User: The target is a putative zinc ribbon domain-containing protein from the Parcubacteria group.

Target sequence: MENQLCDSCSLPLTPDVVAPKNVTQWKLCKYCVKDETGEMWSREEILTGIRDHFFIADQGMAEDAAQRAAEEALKKMPAWKDAE

Starting nanobody, numbered sequentially: QVQLVESGGGLVQAGGSLRLSCAASGFDFDWLNLRWYRQAPGKEREWVAAIIGLDDSTYYADSVKGRFTISRDNAKNTVYLQMNSLKPEDTAVYYCNVALSFFFKDGGQYWGQGTQVTVSA

Modelled complex:
Amino acid sequence: MENQLCDSCSLPLTPDVVAPKNVTQWKLCKYCVKDETGEMWSREEILTGIRDHFFIADQGMAEDAAQRAAEEALKKMPAWKDAE
Amino acid sequence: QVQLVESGGGLVQAGGSLRLSCAASGFDFDWLNLRWYRQAPGKEREWVAAIIGLDDSTYYADSVKGRFTISRDNAKNTVYLQMNSLKPEDTAVYYCNVALSFFFKDGGQYWGQGTQVTVSA
């Protein structure tokens, strides 16, 4: 069984975290879709979440450095690597 | 269930080195975001280093840049923190942390029980 990653945030997709409703072409975890519609959050919403939660709140990085780190992370995500 | 077990702490003289290990189980290790935090007595816990699961990019707190190196061995499901040029101010309990995704802080991360590092003058 090959490990699958969320195309939006890289979370490994175990059965309990796979999005139960997903109207997109992407393999997504339940956290990267809107519960009611199965649609993805916007790129800016995902970027802001990663910047503010992962890099700033959890790691204490300065806002400028956290912004750059979040942008670098999104460049590696299949859903976001071709978007601006 | 994810379990994280730190080891490698101890007492070391200033200027010395230690390598901390954190063995992870319960998830596929290869894609986890792995981090080290520390907490000195009477202070808030602070982030030390991270290695990003997707591409192995590393990030460090300013206070440890150039002295500490985070790395991982996927075959052993283990993350390491190599600590060189240790200073008394590095004295703390060091905690291993796994973040399952970038997007969510709470409920998407796990903590080890910690390992004590003491750096004597």

Expert: All structures and binding effects discussed here are computed predictions, not measurements.

User: What does Phe104Arg do in the binder's CDR3?

Expert: Computed binding goes up. The starting design has no reliable placement on the target, whereas this mutant settles with Arg104 against target Tyr31. Arginine may suit the spot because it can lie along an aromatic ring while tolerating water. The mutant becomes the running best.

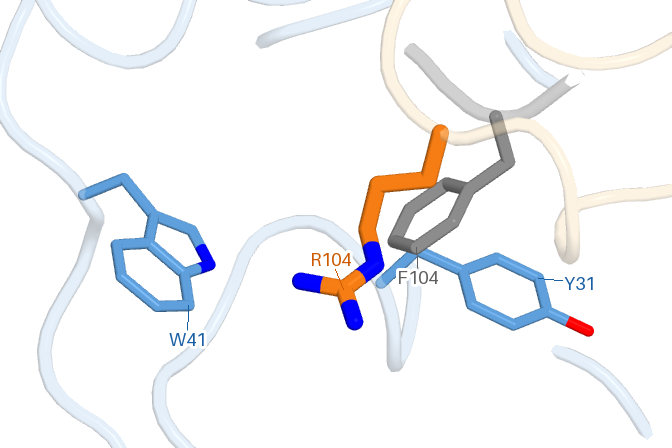
Phe104Arg near target Tyr31 and Trp41, with the old side chain gray, the new one orange and target residues blue. Each close-up shows one of several predicted models, with close polar atoms joined by dashes; only those that persist from model to model count as bonds in the text.

User: What about Tyr59Asn in CDR2?

Expert: It is computed to be strongly unfavorable. Tyr59 rests against target Phe55, Met61 and Ala69, and with asparagine the binder has no dependable position. A short polar side chain probably cannot cover this hydrophobic patch. Tyr59 stays.

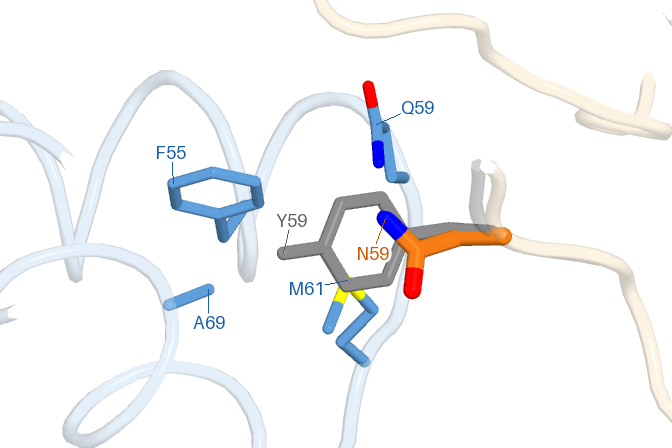
Tyr59Asn overlaid on the earlier pose, with target Phe55, Met61 and Ala69.

User: And Trp31Ile in CDR1, Leu54Ile in CDR2 and Gly107Glu in CDR3 together?

Expert: Computed binding is about the same. Ile31 keeps tryptophan's contact with target Leu5 and adds Pro12. Ile54 retains target Lys76 and Met77 but leaves Ser10 and Ala73. Glu107 hydrogen-bonds to target Tyr31, which glycine only grazed. Gains and losses may cancel, and the running best is unchanged.

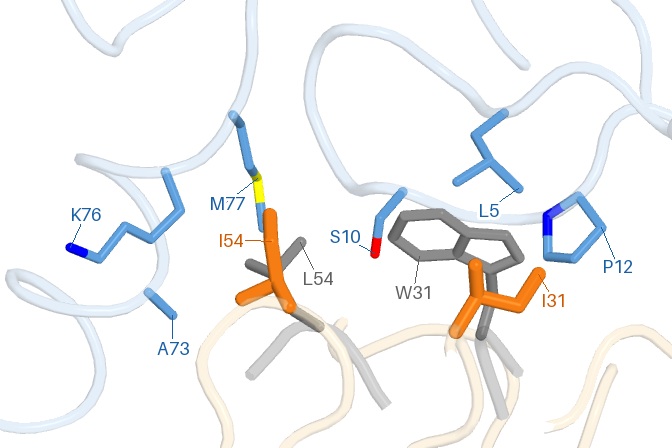
Leu54Ile and Trp31Ile with target Leu5, Pro12, Lys76 and Met77.

User: How does Asp55Trp in CDR2 fare?

Expert: Computed binding goes down sharply. Asp55 forms a salt bridge with target Lys76, while the mutant cannot be placed with confidence. Tryptophan removes the charge and may be too bulky beside this target helix. Asp55 is kept.

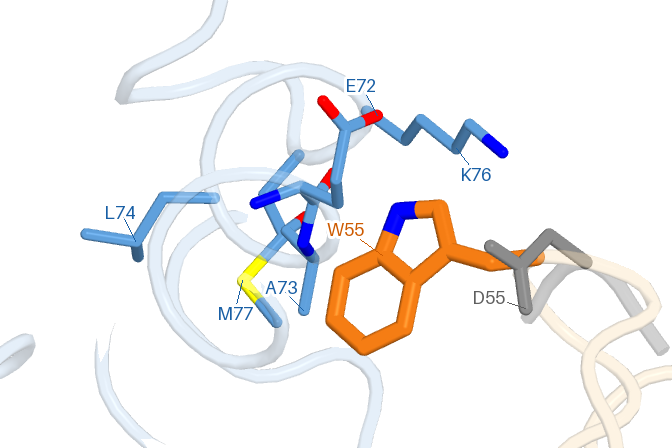
Asp55Trp superimposed on the earlier pose, near target Glu72, Ala73 and Lys76.

User: What happens with Arg35Gly, at the end of CDR1?

Expert: This replacement is computed to be very unfavorable. Arg35 lies against target Phe54 and Gln59 and makes a salt bridge with Asp58. Glycine offers neither reach nor charge, which likely explains why no convincing complex emerges. Arg35 remains.

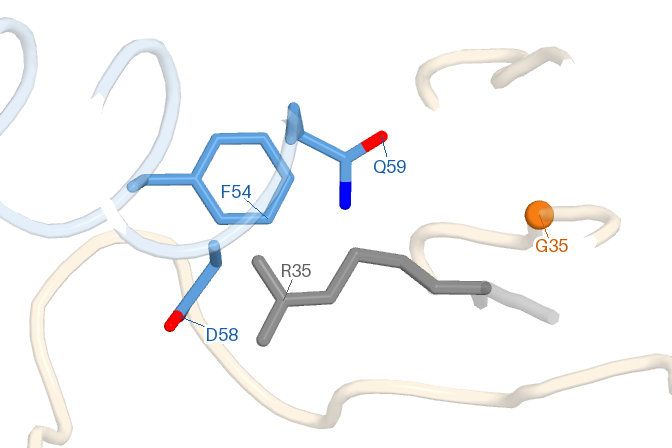
Arg35Gly with target Phe54, Asp58 and Gln59.

User: And Arg104Pro in CDR3?

Expert: There is little change in computed binding. Arginine's contact with target Tyr31 goes, and proline just brushes Asp58. Binder Phe103 trades target Tyr31 for Ile50, and binder Lys105 loses its packing against target His53. Arginine's particular contact therefore seems dispensable, although the running best keeps it.

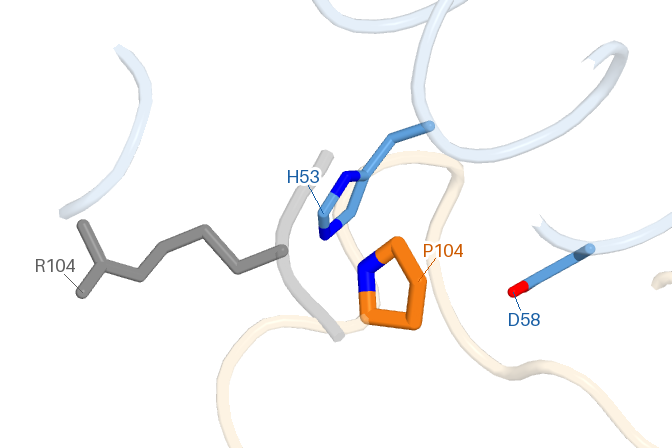
Arg104Pro near target His53 and Asp58, with the old binder laid onto the new pose.

User: What does Phe103Tyr do next door?

Expert: It is computed to be roughly neutral. Phe103 nestles among target Tyr31, Trp41, Glu45, Ile46 and Gly49, and tyrosine keeps only Tyr31. The contacts do not explain why that loss costs so little. Phe103 stays.

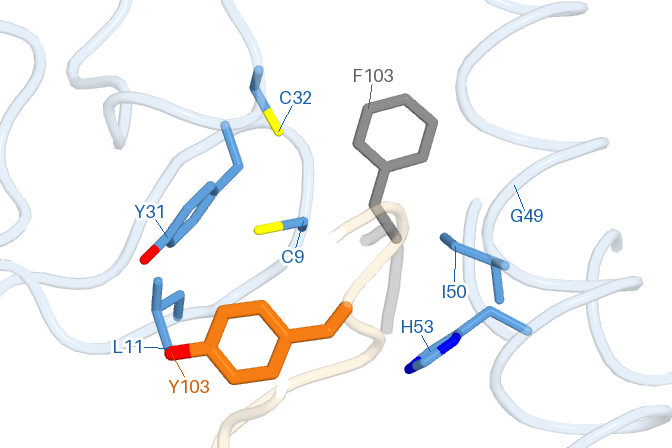
Phe103Tyr with target Tyr31, Gly49, Ile50 and His53.

User: What about Leu54Ile by itself?

Expert: Alone, it is computed to be favorable. Leucine touches target Ser10, Ala73, Lys76 and Met77; isoleucine keeps Ser10 and Lys76, and binder Leu32 gains a contact with target Pro12. Branching nearer the backbone may seat the loops better, though the contacts give no clear reason. This is the new running best.

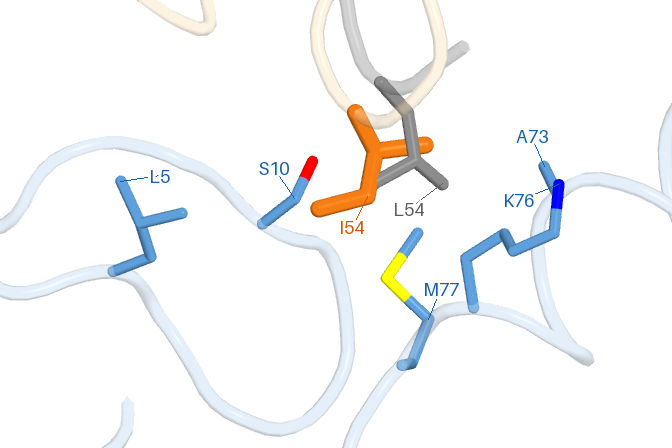
Leu54Ile with target Ser10, Ala73, Lys76 and Met77.

User: How does Phe102Leu in CDR3 compare?

Expert: Computed binding holds about level. Phe102 sits among target Ile50, Phe54, Phe55, Ala73 and Met77, while leucine reaches just Ile50 and Phe54, apparently enough for this hydrophobic pocket. Elsewhere, binder Arg35 gains a hydrogen bond to target Gln59, and binder Asp55 loses its salt bridge. The mutant is not carried forward.

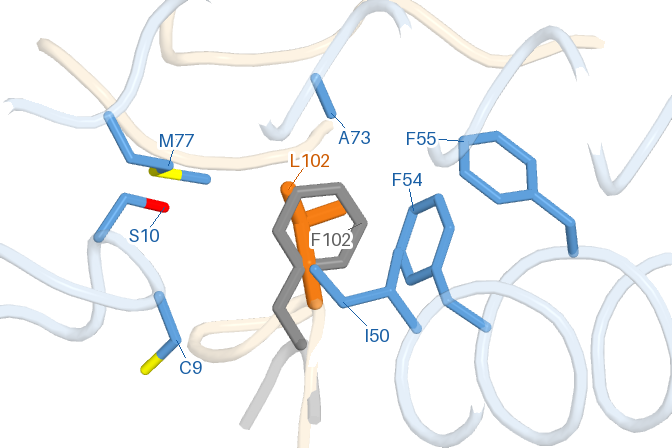
Phe102Leu with target Ile50, Phe54, Phe55, Ala73 and Met77.

User: And Phe102Leu with Arg104His and Asp106Ser, all in CDR3?

Expert: The combination makes no clear difference to computed binding. Leu102 again holds target Ile50 and Phe54, and His104 takes over arginine's contact with target Tyr31. Ser106 lies against that tyrosine and hydrogen-bonds to it through the backbone, where aspartate hardly made contact. Binder Leu32 and Ile54, however, lose target Pro12 and Ser10 respectively, perhaps offsetting the gain. The running best stands.

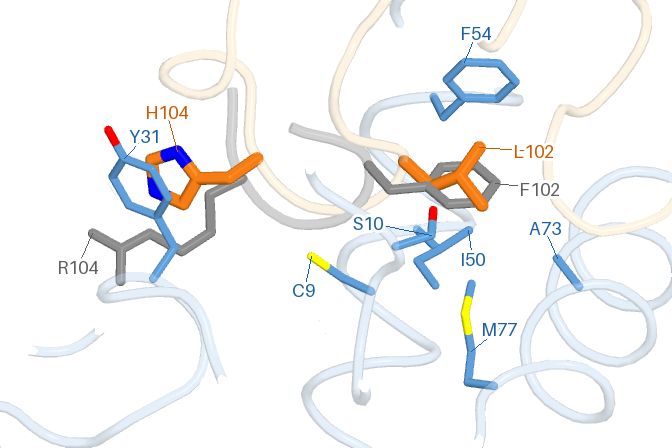
Phe102Leu and Arg104His with target Tyr31, Ile50 and Phe54.

User: What does Phe103Leu do alone?

Expert: Computed binding goes down a long way. Leucine keeps target Gly49 and picks up Cys9 and Ile50, but gives up Tyr31, Trp41, Glu45 and Ile46. Binder Leu32 also leaves target Pro12. Since tyrosine at 103 retains target Tyr31 and is tolerated, losing that contact may be what hurts here. The running best keeps Phe103.

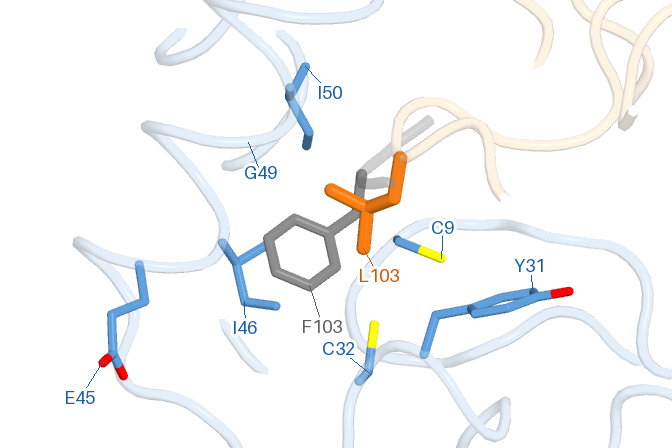
Phe103Leu with target Cys9, Tyr31, Ile46, Gly49 and Ile50.

User: What about Asp30Leu in CDR1?

Expert: It is computed to be markedly unfavorable. Asp30 only skims target Asn3 and Pro12, and leucine finds no lasting partner. Binder Ile54 gains target Met77, while framework Trp47 loses target Met61. An exposed hydrophobic side chain might disturb the loop, but these small shifts do not account for the size of the drop. Asp30 stays.

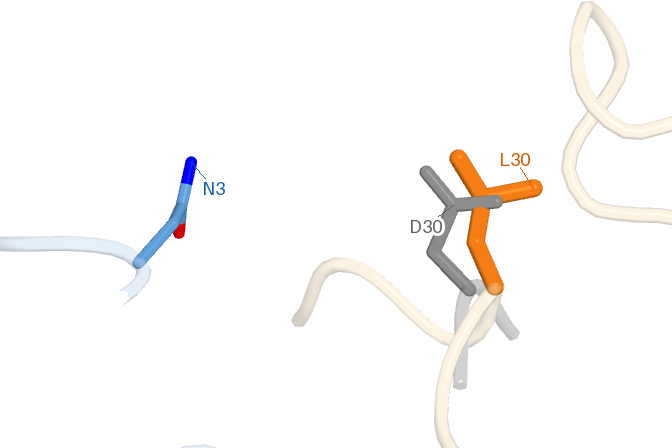
Asp30Leu near target Asn3.

User: And Leu32Phe in CDR1 with Leu100Arg and Phe102Tyr in CDR3?

Expert: Together they send computed binding steeply down. Beforehand, Leu32 touches target Pro12, Leu100 grazes target Leu11, and Phe102 occupies the hydrophobic pocket; afterward, the binder's placement is uncertain. Extra bulk, a new charge or a buried hydroxyl could each be responsible. None is kept.

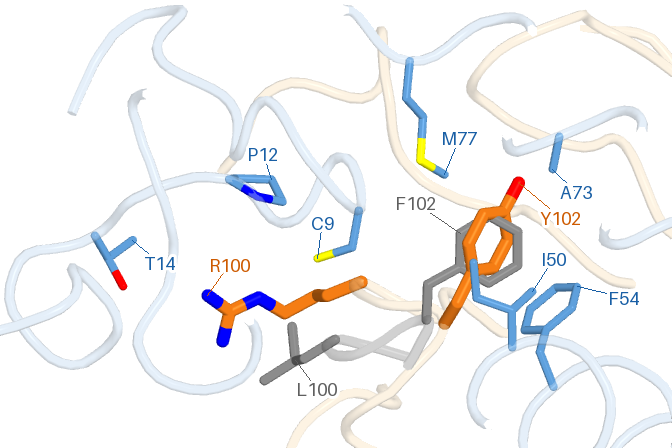
Phe102Tyr and Leu100Arg with target Pro12, Ile50, Phe54 and Met77.

User: How does Gly107Arg in CDR3 turn out?

Expert: This mutant is computed to be highly unfavorable. Like glycine, arginine scarcely meets target Tyr31. Some contacts appear elsewhere, but the binder's Asp55 salt bridge and Leu32 contact disappear. Glutamate is tolerated here in the earlier combination, so the trouble may be arginine's charge or length, though the contacts leave this open. Gly107 remains.

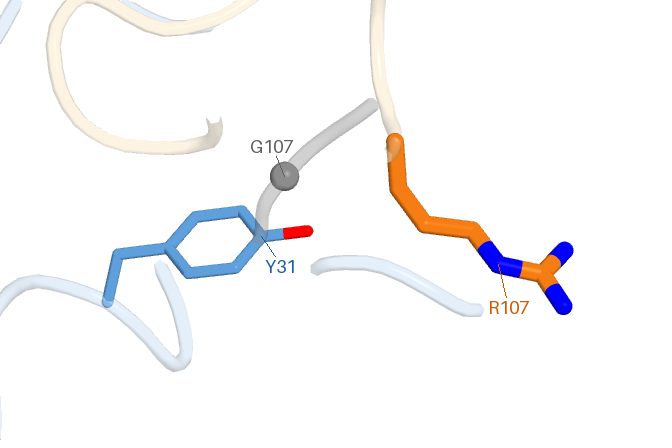
Gly107Arg beside target Tyr31.

User: What about Asp55Val, Tyr59Trp and Phe102Met, across CDR2 and CDR3?

Expert: Computed binding goes down substantially. Val55 exchanges the salt bridge with target Lys76 for contact with Glu72 and Ala73. Trp59 keeps target Met61 and Ala69 but loses Phe55. Met102 holds target Ile50, Phe54 and Ala73 while losing Phe55 and Met77. Uncovering target Phe55 from both sides may be costly, but no single replacement can be blamed. The running best is unchanged.

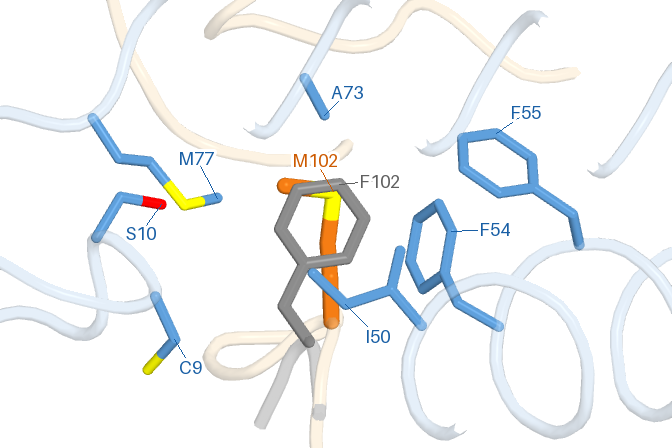
Phe102Met with target Ile50, Phe54, Phe55, Ala73 and Met77.

User: And Asp55Thr, Phe102Leu and Phe103Leu, in the same loops?

Expert: This set is computed to be favorable and becomes the running best. Thr55 gives up the salt bridge to lie against target Glu72 and Ala73. Leu102 keeps target Ile50 and Phe54. Leu103 leaves target Trp41, Glu45 and Ile46, keeps Gly49, adds Ile50 and, unlike in the single mutant, retains Tyr31. Binder Asp28 and Arg35 gain hydrogen bonds to target Asn3 and Gln59 respectively, while binder Leu32 loses target Pro12.

Phe102Leu alone is computed to be neutral and Phe103Leu alone strongly unfavorable, so the replacements may depend on one another. Asp55Thr is never tried alone, and the credit cannot be divided.

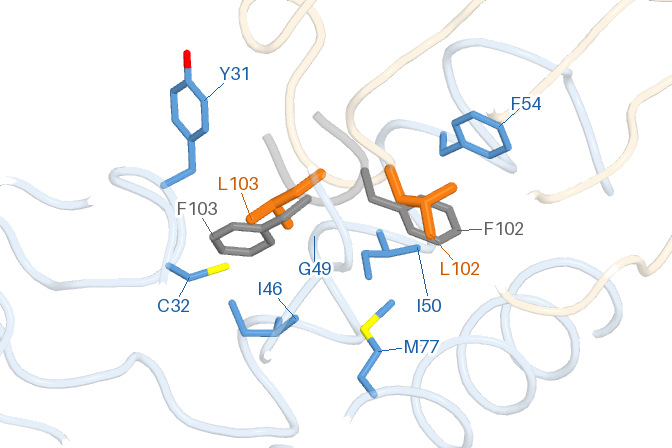
Phe102Leu and Phe103Leu with target Tyr31, Gly49, Ile50 and Phe54.

User: Which design is best overall?

Expert: That last mutant, which carries Leu54Ile, Asp55Thr, Phe102Leu, Phe103Leu and Phe104Arg. Its computed binding is far above the starting design's, and its interface is confidently predicted.

Final sequence: QVQLVESGGGLVQAGGSLRLSCAASGFDFDWLNLRWYRQAPGKEREWVAAIIGITDSTYYADSVKGRFTISRDNAKNTVYLQMNSLKPEDTAVYYCNVALSLLRKDGGQYWGQGTQVTVSA

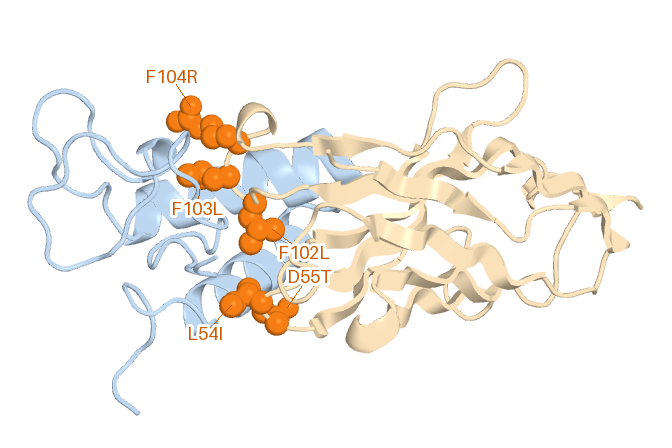
The final complex, with the target pale blue, the binder pale orange and side chains that differ from the start as orange spheres.

User: What does this target want from a binder?

Expert: The predictions favor hydrophobic cover for target Ile50, Phe54 and Phe55, supplied by binder Ile52, Tyr59 and either leucine or phenylalanine at 102. Tyr59 also reaches target Met61 and Ala69 and hydrogen-bonds to Glu72. Beside this patch, target Asp58 is met by positive charges from binder Arg35 and Lys105 and hydrogen bonds from Tyr37 and Gln109.

In the binder's CDR2, they favor isoleucine at 54 and a compact polar residue at 55, either aspartate or, alongside the CDR3 leucines, threonine. In CDR3, they favor a ring at 103, or leucine in a setting that keeps it against target Tyr31. Position 104 does better with arginine than phenylalanine but also accepts proline and, in combination, histidine.

They argue against removing the binder's Arg35 side chain, shrinking Tyr59 to asparagine, or introducing tryptophan at 55, leucine at 30 or arginine at 107. They also caution against judging a replacement only in isolation, since Phe103Leu is computed to be costly alone yet belongs to the best design.